Q: What surface of the target does the binder cover?

A: The target is an EfeO-type cupredoxin-like domain-containing protein from Actinomycetes. The binder, a nanobody, covers a patch of strands and the loop leading into them, where hydrophobic and charged side chains mix. All structures and outcomes here are computed, and none has been checked by experiment.

Q: The target sequence is: MKTVHALLLALLVLAGCSATPQASPPAEPLVLRLSVEQASPQRVEAVRGQAVELTVTSEQPVDVHVHGIDVLAKAESGKPAVLKFTVDRTGTFDVEAHPDTLLVQLVVR

The starting nanobody is: EVQLVESGGGVVQPGGSLRLSCVASRINFSTEAMAWYRQTPGNQRDWLATILASGTTFYADSVKGRFTVSRDNAKNTVYLQMNSLRPEDTALYYCRDLFTDYWGQGTLVTVSS

Folding the sequences together gives this model.
């Protein structure tokens, strides 16, 4: 019976992962103004940890929701919704005015 | 349409101070978010500071503690107070209305001994 010591090795390679330094989020805030009546949905890129301020105007009373982050505000004539938040995780987050008006998709990296 | 006019640029020695102004017209200024940028030859414009309609401010790390953005809604004006100026602050300085994406023509700042 032969016992084989295959030691070696080292397929554990290694990896030497270059630990990528974690980039700081941009200091520049993402600032958007959106209109329910003139909604033209776009994808807007953001970075995890970036400050975001959305101003949503509407001629009718609506609830504005950032899906997946659970930020909610009301807009009505003369009183825009102002939503201030940061996004702490990557993904795509829909900004909607109820019922079912997509204002923008935030693509967070 | 919207007009933004920067002023207050000039030549100043290192360590000096300068205040830039940007006057907006043909717009309801009190609801706008305003920002300052600068550009050196051959480079993209660099963001420096933002002031929201609420008065909340944001700064790039390169200018934090030296530059202060402020606004006077009665004068439709945004300001950039620049202190402790360095030769690397030499640039063309622009203001921008973030909601209408209009830019001013720029005001030149030269920091030279």
């Amino acid at each position: 019976m032969k016992t084989v010591h295959a030691l070696l090795l080292a397929l554990l390679v290694l990896a030497g992962c270059s630990a990528t330094p974690q980039a700081s989020p941009p200091a520049e805030p993402l600032v958007l103004r959106l209109s329910v009546e003139q909604a033209s949905p776009q994808r807007v890129e953001a970075v995890r940890g970036q400050a975001v301020e959305l101003t949503v105007t509407s001629e009718q009373p609506v609830d504005v929701h950032v899906h997946g982050i659970d930020v909610l505000a009301k807009a009505e004539s003369g009183k825009p919704a102002v939503l201030k938040f940061t996004v702490d995780r990557t993904g795509t987050f829909d900004v909607e005015a109820h019922p079912d008006t997509l204002l923008v998709q935030l693509v967070v990296r | 349409e919207v007009q933004l006019v920067e002023s207050g640029g000039g030549v100043v020695q290192p360590g000096g101070s300068l205040r830039l102004s940007c006057v907006a017209s043909r717009i309801n200024f009190s609801t706008e978010a305003m920002a300052w940028y600068r550009q050196t030859p051959g480079n993209q414009r660099d963001w420096l500071a933002t002031i929201l309609a609420s008065g909340t401010t944001f700064y790039a790390d390169s200018v934090k503690g030296r530059f202060t953005v402020s606004r006077d809604n009665a004068k439709n004006t945004v300001y950039l107070q620049m202190n402790s100026l360095r030769p690397e602050d030499t640039a063309l300085y622009y203001c921008r209305d973030l909601f209408t994406d209009y830019w001013g023509q720029g005001t030149l700042v030269t920091v030279s001994s």

How do they meet?

A: Numbering runs sequentially along each chain, without an antibody scheme. The binder's framework meets the target loop: Trp47 lies against Ala27, Glu28 and Pro29, and Tyr37 hydrogen-bonds to Glu28. From CDR2, Thr50 and Phe58 also touch Pro29. On the adjoining target strand, Val31 meets the binder's Leu52, Leu98 and Phe99, while Arg33 forms a salt bridge with Glu32 of CDR1.

Q: What does F58L do?

A: Predicted binding is reduced. Phe58 rests on the target's Pro29 and Ala51, whereas the leucine mutant has no reliable pose. A flat aromatic ring stacks well on proline, and branched leucine probably cannot reproduce that fit.

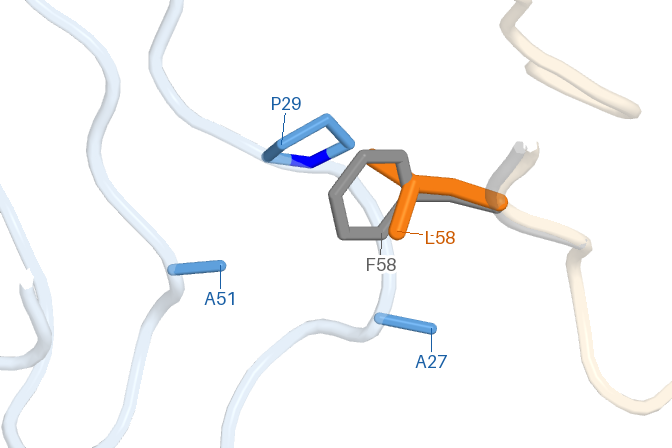
F58L laid onto the earlier pose near Ala27, Pro29 and Ala51, with the old side chain gray, the new one orange and target residues blue. These views use one predicted model apiece and draw its polar contacts as dashes; a bond that most other predictions lack is treated as absent in the text.

Q: And S54D, also in CDR2?

A: This mutant is more likely to bind, by the model. Ser54 only grazes the target's Lys84, but aspartate forms a salt bridge with it, which plausibly accounts for the gain. The mutant becomes the current lead.

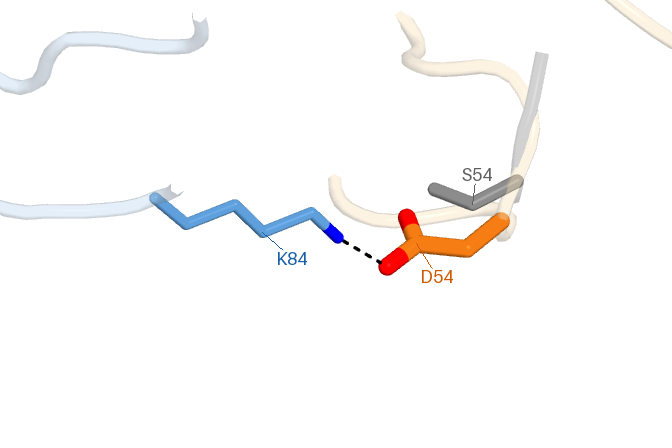
S54D beside the target's Lys84.

Q: How does E32R fare?

A: It is predicted to be severely damaging. The binder's Glu32 pairs with the target's Arg33, and with arginine there the complex cannot be placed with confidence. The likely cause is that an attraction gives way to repulsion between two positive charges.

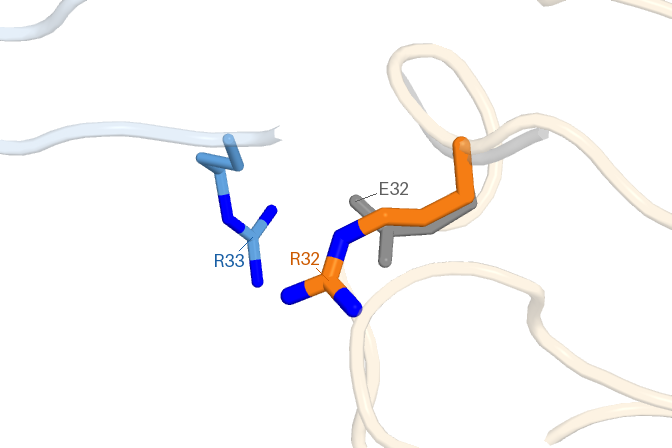
E32R laid onto the earlier pose at the target's Arg33.

Q: What about T56I+T57L+L98I?

A: Predicted binding is greatly reduced. In CDR2, Thr56 brushes the target's Lys84 and Thr57 has no lasting contact, while Leu98 in CDR3 sits against Val31. The mutant yields no dependable pose, so the loss cannot be traced to one replacement.

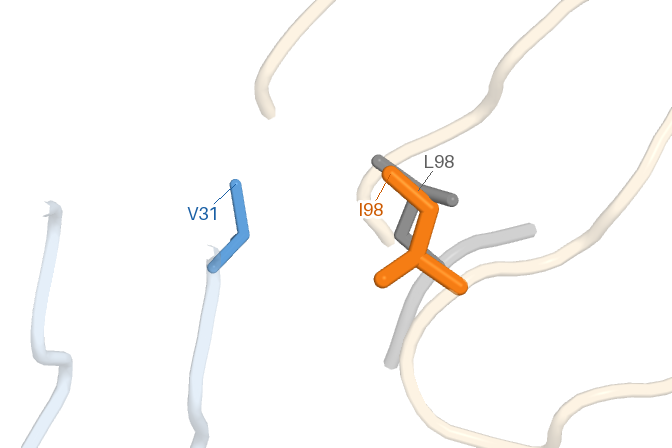
L98I next to the target's Val31.

Q: What happens with F99Y in CDR3?

A: The replacement is predicted to be advantageous. Tyrosine keeps phenylalanine's packing along the target's Val31, Leu32 and Arg33, and its hydroxyl adds hydrogen bonds to Glu53 and Thr55. It seems to suit a spot where a nonpolar surface has polar neighbors. The current lead now carries S54D+F99Y.

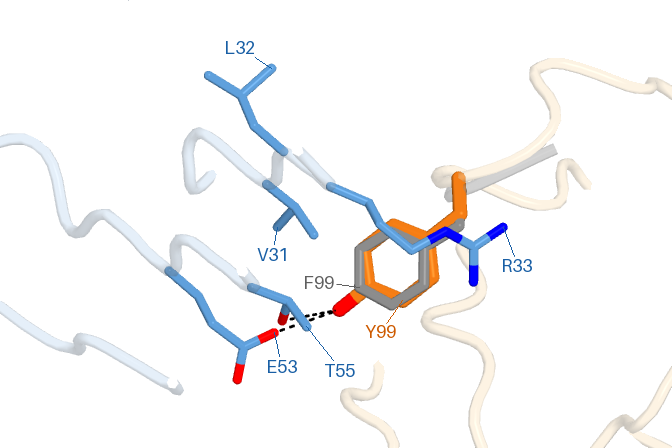
F99Y among the target's Val31, Leu32, Arg33, Glu53 and Thr55.

Q: And Y99E at the same position?

A: By the model, this mutant is less likely to bind. Glutamate still touches the target's Val31 and Arg33 and forms a salt bridge with the latter, and the binder's Thr56 gains a hydrogen bond to Lys84. But the Leu32 contact and both tyrosine hydrogen bonds go, and the new negative charge lies near the target's Glu53. Those costs apparently outweigh the gains.

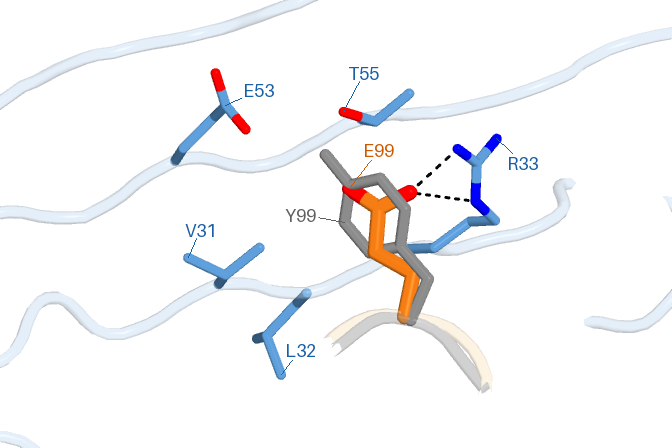
Y99E with the target's Val31, Leu32, Arg33, Glu53 and Thr55.

Q: How does F58N+Y59F+Y99G compare with the current lead?

A: It is far less likely to bind, by the model, and no trustworthy pose emerges. The binder gives up the ring on the target's Pro29 and Ala51 and the ring along Val31 to Arg33. Tyr59, in CDR2, only skims Ala27. Losing two packing rings is a reasonable explanation, though the replacements are not separated.

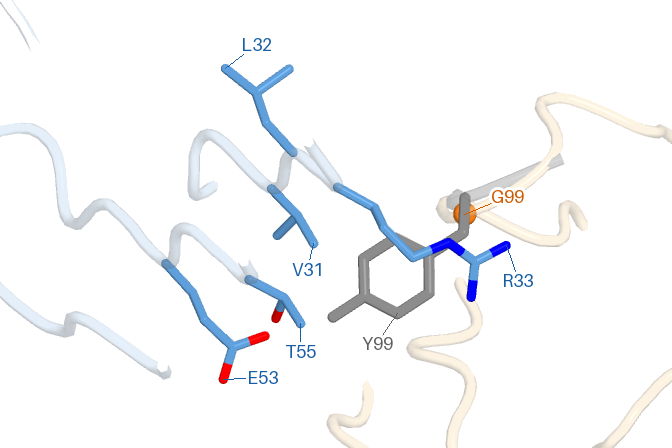
Y99G laid onto the earlier pose by the target's Val31, Leu32, Arg33, Glu53 and Thr55.

Q: What of T50H+F58R+Y99G?

A: Predicted binding is sharply reduced. The nanobody docks differently, with positions 50 and 58 leaving the target's Pro29. His50 hydrogen-bonds to the target's Glu96 and touches Asp100. Arg58 forms a salt bridge with Glu96, hydrogen-bonds to His98 and lies against Pro99, while the binder's Gly99 makes only glancing contacts. These new polar pairs do not appear to make up for the original interface.

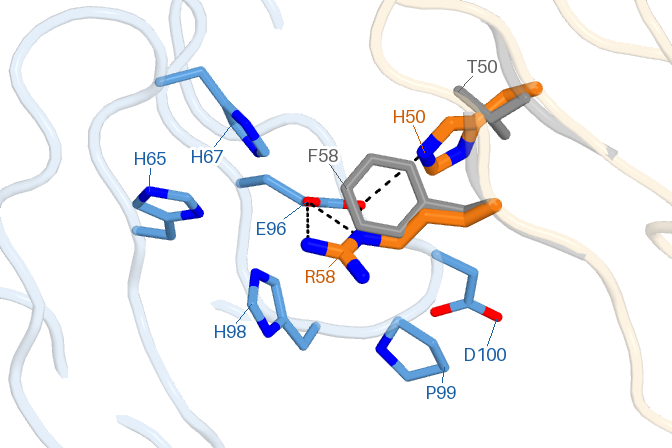
F58R and T50H, with the old binder laid onto the new pose, near the target's His65, His67, Glu96, His98, Pro99 and Asp100.

Q: What does F58M do alone?

A: The model predicts it to be highly damaging. Methionine keeps the contact with the target's Pro29 but loses Ala51. Taken with the leucine mutant, this suggests that hydrophobicity is insufficient here and that a rigid, flat ring matters.

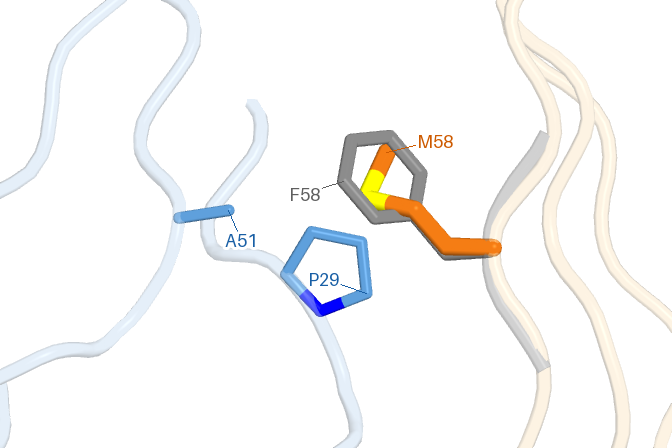
F58M at the target's Pro29 and Ala51, with the old binder laid onto the new pose.

Q: And L52A?

A: This mutant is much less likely to bind, by the model. In the current lead, Leu52 leans on the target's Glu53, and with alanine no convincing pose is found. A lone methyl group probably leaves too much space unfilled.

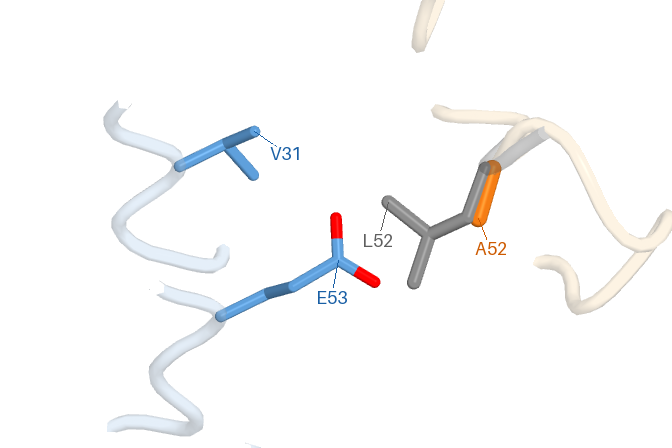
L52A laid onto the earlier pose beside the target's Val31 and Glu53.

Q: What is the effect of L98P?

A: Predicted binding is reduced. Leucine lies against the target's Val31, which proline hardly reaches, and the neighboring Tyr99 loses its hydrogen bond to Thr55. Proline's constrained backbone may disturb how CDR3 presents that ring.

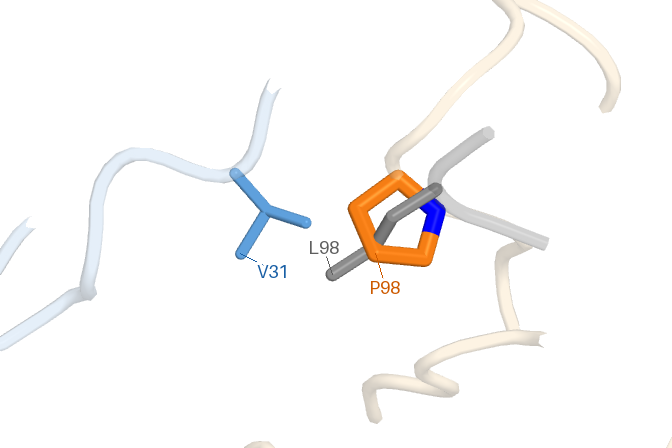
L98P beside the target's Val31.

Q: How about F58Y+Y59M+L98V?

A: The combination is predicted to be advantageous and becomes the current lead. Tyr58 keeps a ring on the target's Pro29 and Ala51, Val98 keeps the Val31 contact, and Met59 has no persistent partner. Elsewhere, the binder's Leu52 gains packing on Val31, Thr56 hydrogen-bonds to Lys84, and Arg96 forms a salt bridge with Glu28, although Tyr99 loses both hydrogen bonds. The benefit may come from this broader resettling, and no single replacement can be credited.

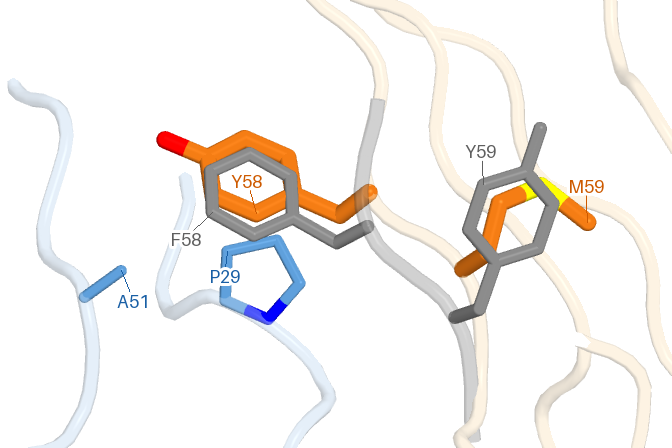
F58Y and Y59M near the target's Pro29 and Ala51.

Q: What comes of D54S+T56S+Y99Q?

A: Binding is predicted to be reduced. The pose shifts, the salt bridge from position 54 to the target's Lys84 becomes a hydrogen bond, and position 56 slips from a hydrogen bond to a faint touch. Gln99 meets Val31 and Arg33 but misses Leu32, and the binder's Val98 comes off Val31. Any of these losses could contribute.

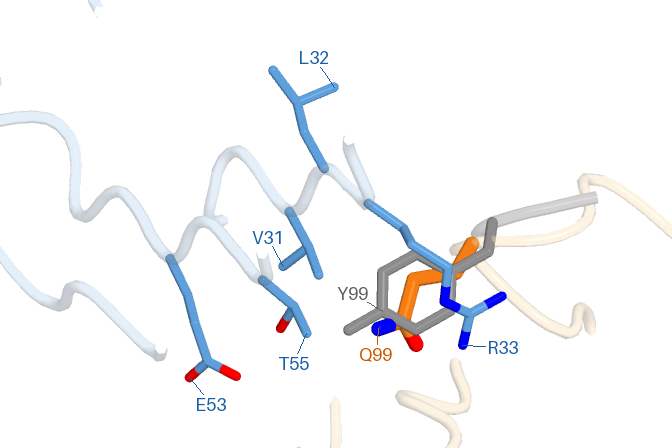
Y99Q with the target's Val31, Leu32, Arg33, Glu53 and Thr55.

Q: And T50S+D54E+T100S?

A: The model makes this mutant less likely to bind. Glu54 retains the salt bridge to the target's Lys84 but comes close to the like-charged Glu53. Ser50 scarcely reaches Pro29, Ser100 loses threonine's light touch on Arg33, and the binder's Val98 leaves Val31. Repulsion and thinner packing are both possible causes.

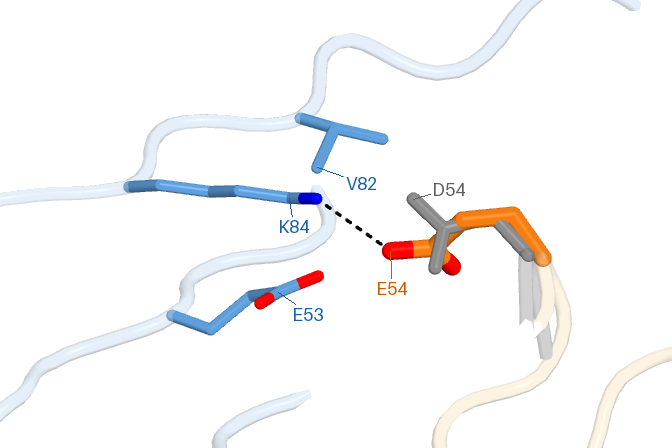
D54E by the target's Glu53, Val82 and Lys84, with the old binder laid onto the new pose.

Q: What does T31I+D54L+T56S do?

A: Predicted binding is improved, making this the current lead. The pose shifts, and Ile31 in CDR1 makes a backbone hydrogen bond to the target's Arg33, which threonine only brushed. Ser56 hydrogen-bonds to Glu53, where threonine bonded to Lys84. Leu54 gives up the Lys84 salt bridge and just grazes Val82. The binder's Thr50, Tyr58 and Val98 also lose packing on Pro29, Ala51 and Val31, respectively. With so many losses, the contacts do not fully explain the gain.

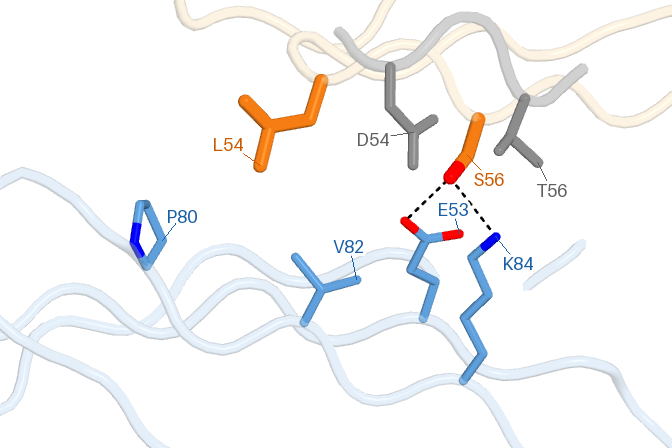
T56S and D54L near the target's Glu53, Pro80, Val82 and Lys84.

Q: How does Y99W fare?

A: It is predicted to be damaging. Tryptophan stays on the target's Leu32 and Arg33 but loses tyrosine's contact with Val31, while the binder's Ile31 gains packing on Arg33. The larger ring may fit this strand less well.

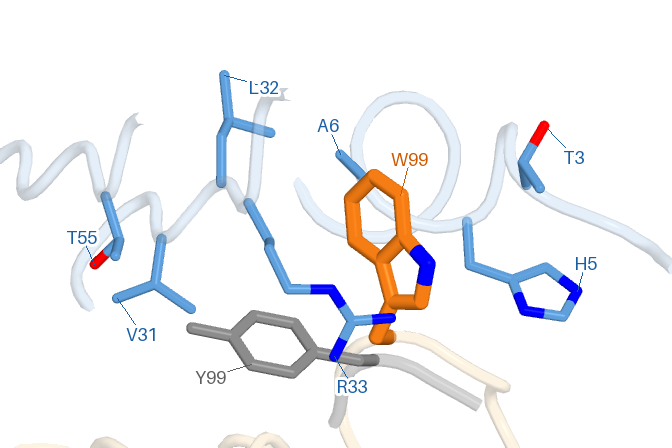
Y99W amid the target's Thr3, His5, Ala6, Val31, Leu32, Arg33 and Thr55.

Q: Which design is best overall?

A: The one carrying T31I+S54L+T56S+F58Y+Y59M+L98V+F99Y relative to the start. Its modelled interface is confident, and its predicted binding is greatly improved.

Its sequence is: EVQLVESGGGVVQPGGSLRLSCVASRINFSIEAMAWYRQTPGNQRDWLATILALGSTYMADSVKGRFTVSRDNAKNTVYLQMNSLRPEDTALYYCRDVYTDYWGQGTLVTVSS

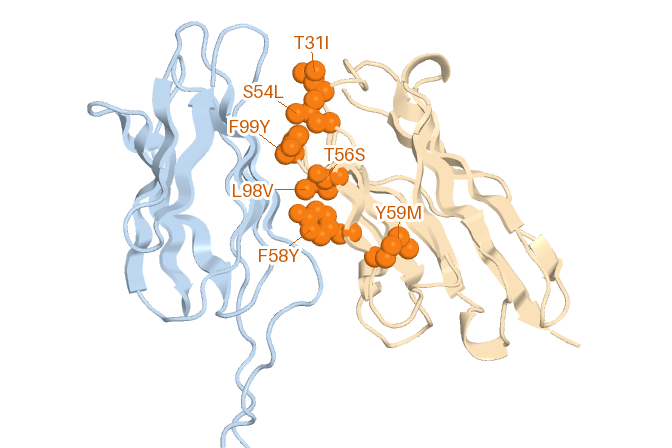
The final complex, with the target pale blue, the binder pale orange and side chains that differ from the start as orange spheres.

Q: What does this target want from a binder?

A: The predictions favor two aromatic anchors. One is phenylalanine or tyrosine at binder position 58, on the target's Pro29. The other is tyrosine at 99, along Val31, Leu32 and Arg33. They also favor keeping the bulk of Leu52 against Val31 and Glu53, and the negative charge of Glu32 opposite Arg33.

Around these, the best design holds the target's Glu28 with Tyr37 and Arg96, covers the loop with Trp47, hydrogen-bonds to Glu53 through Ser56 and Tyr58, and reaches Arg33 with the backbone of Ile31. Most of these contacts are not tested individually. A salt bridge to Lys84 appears helpful in the earlier pose, but the best design does without it.

The predictions disfavor nonaromatic residues at binder position 58, a positive charge at 32, alanine at 52, proline at 98, and glutamate or tryptophan at 99. They also suggest keeping negative charges clear of the target's Glu53.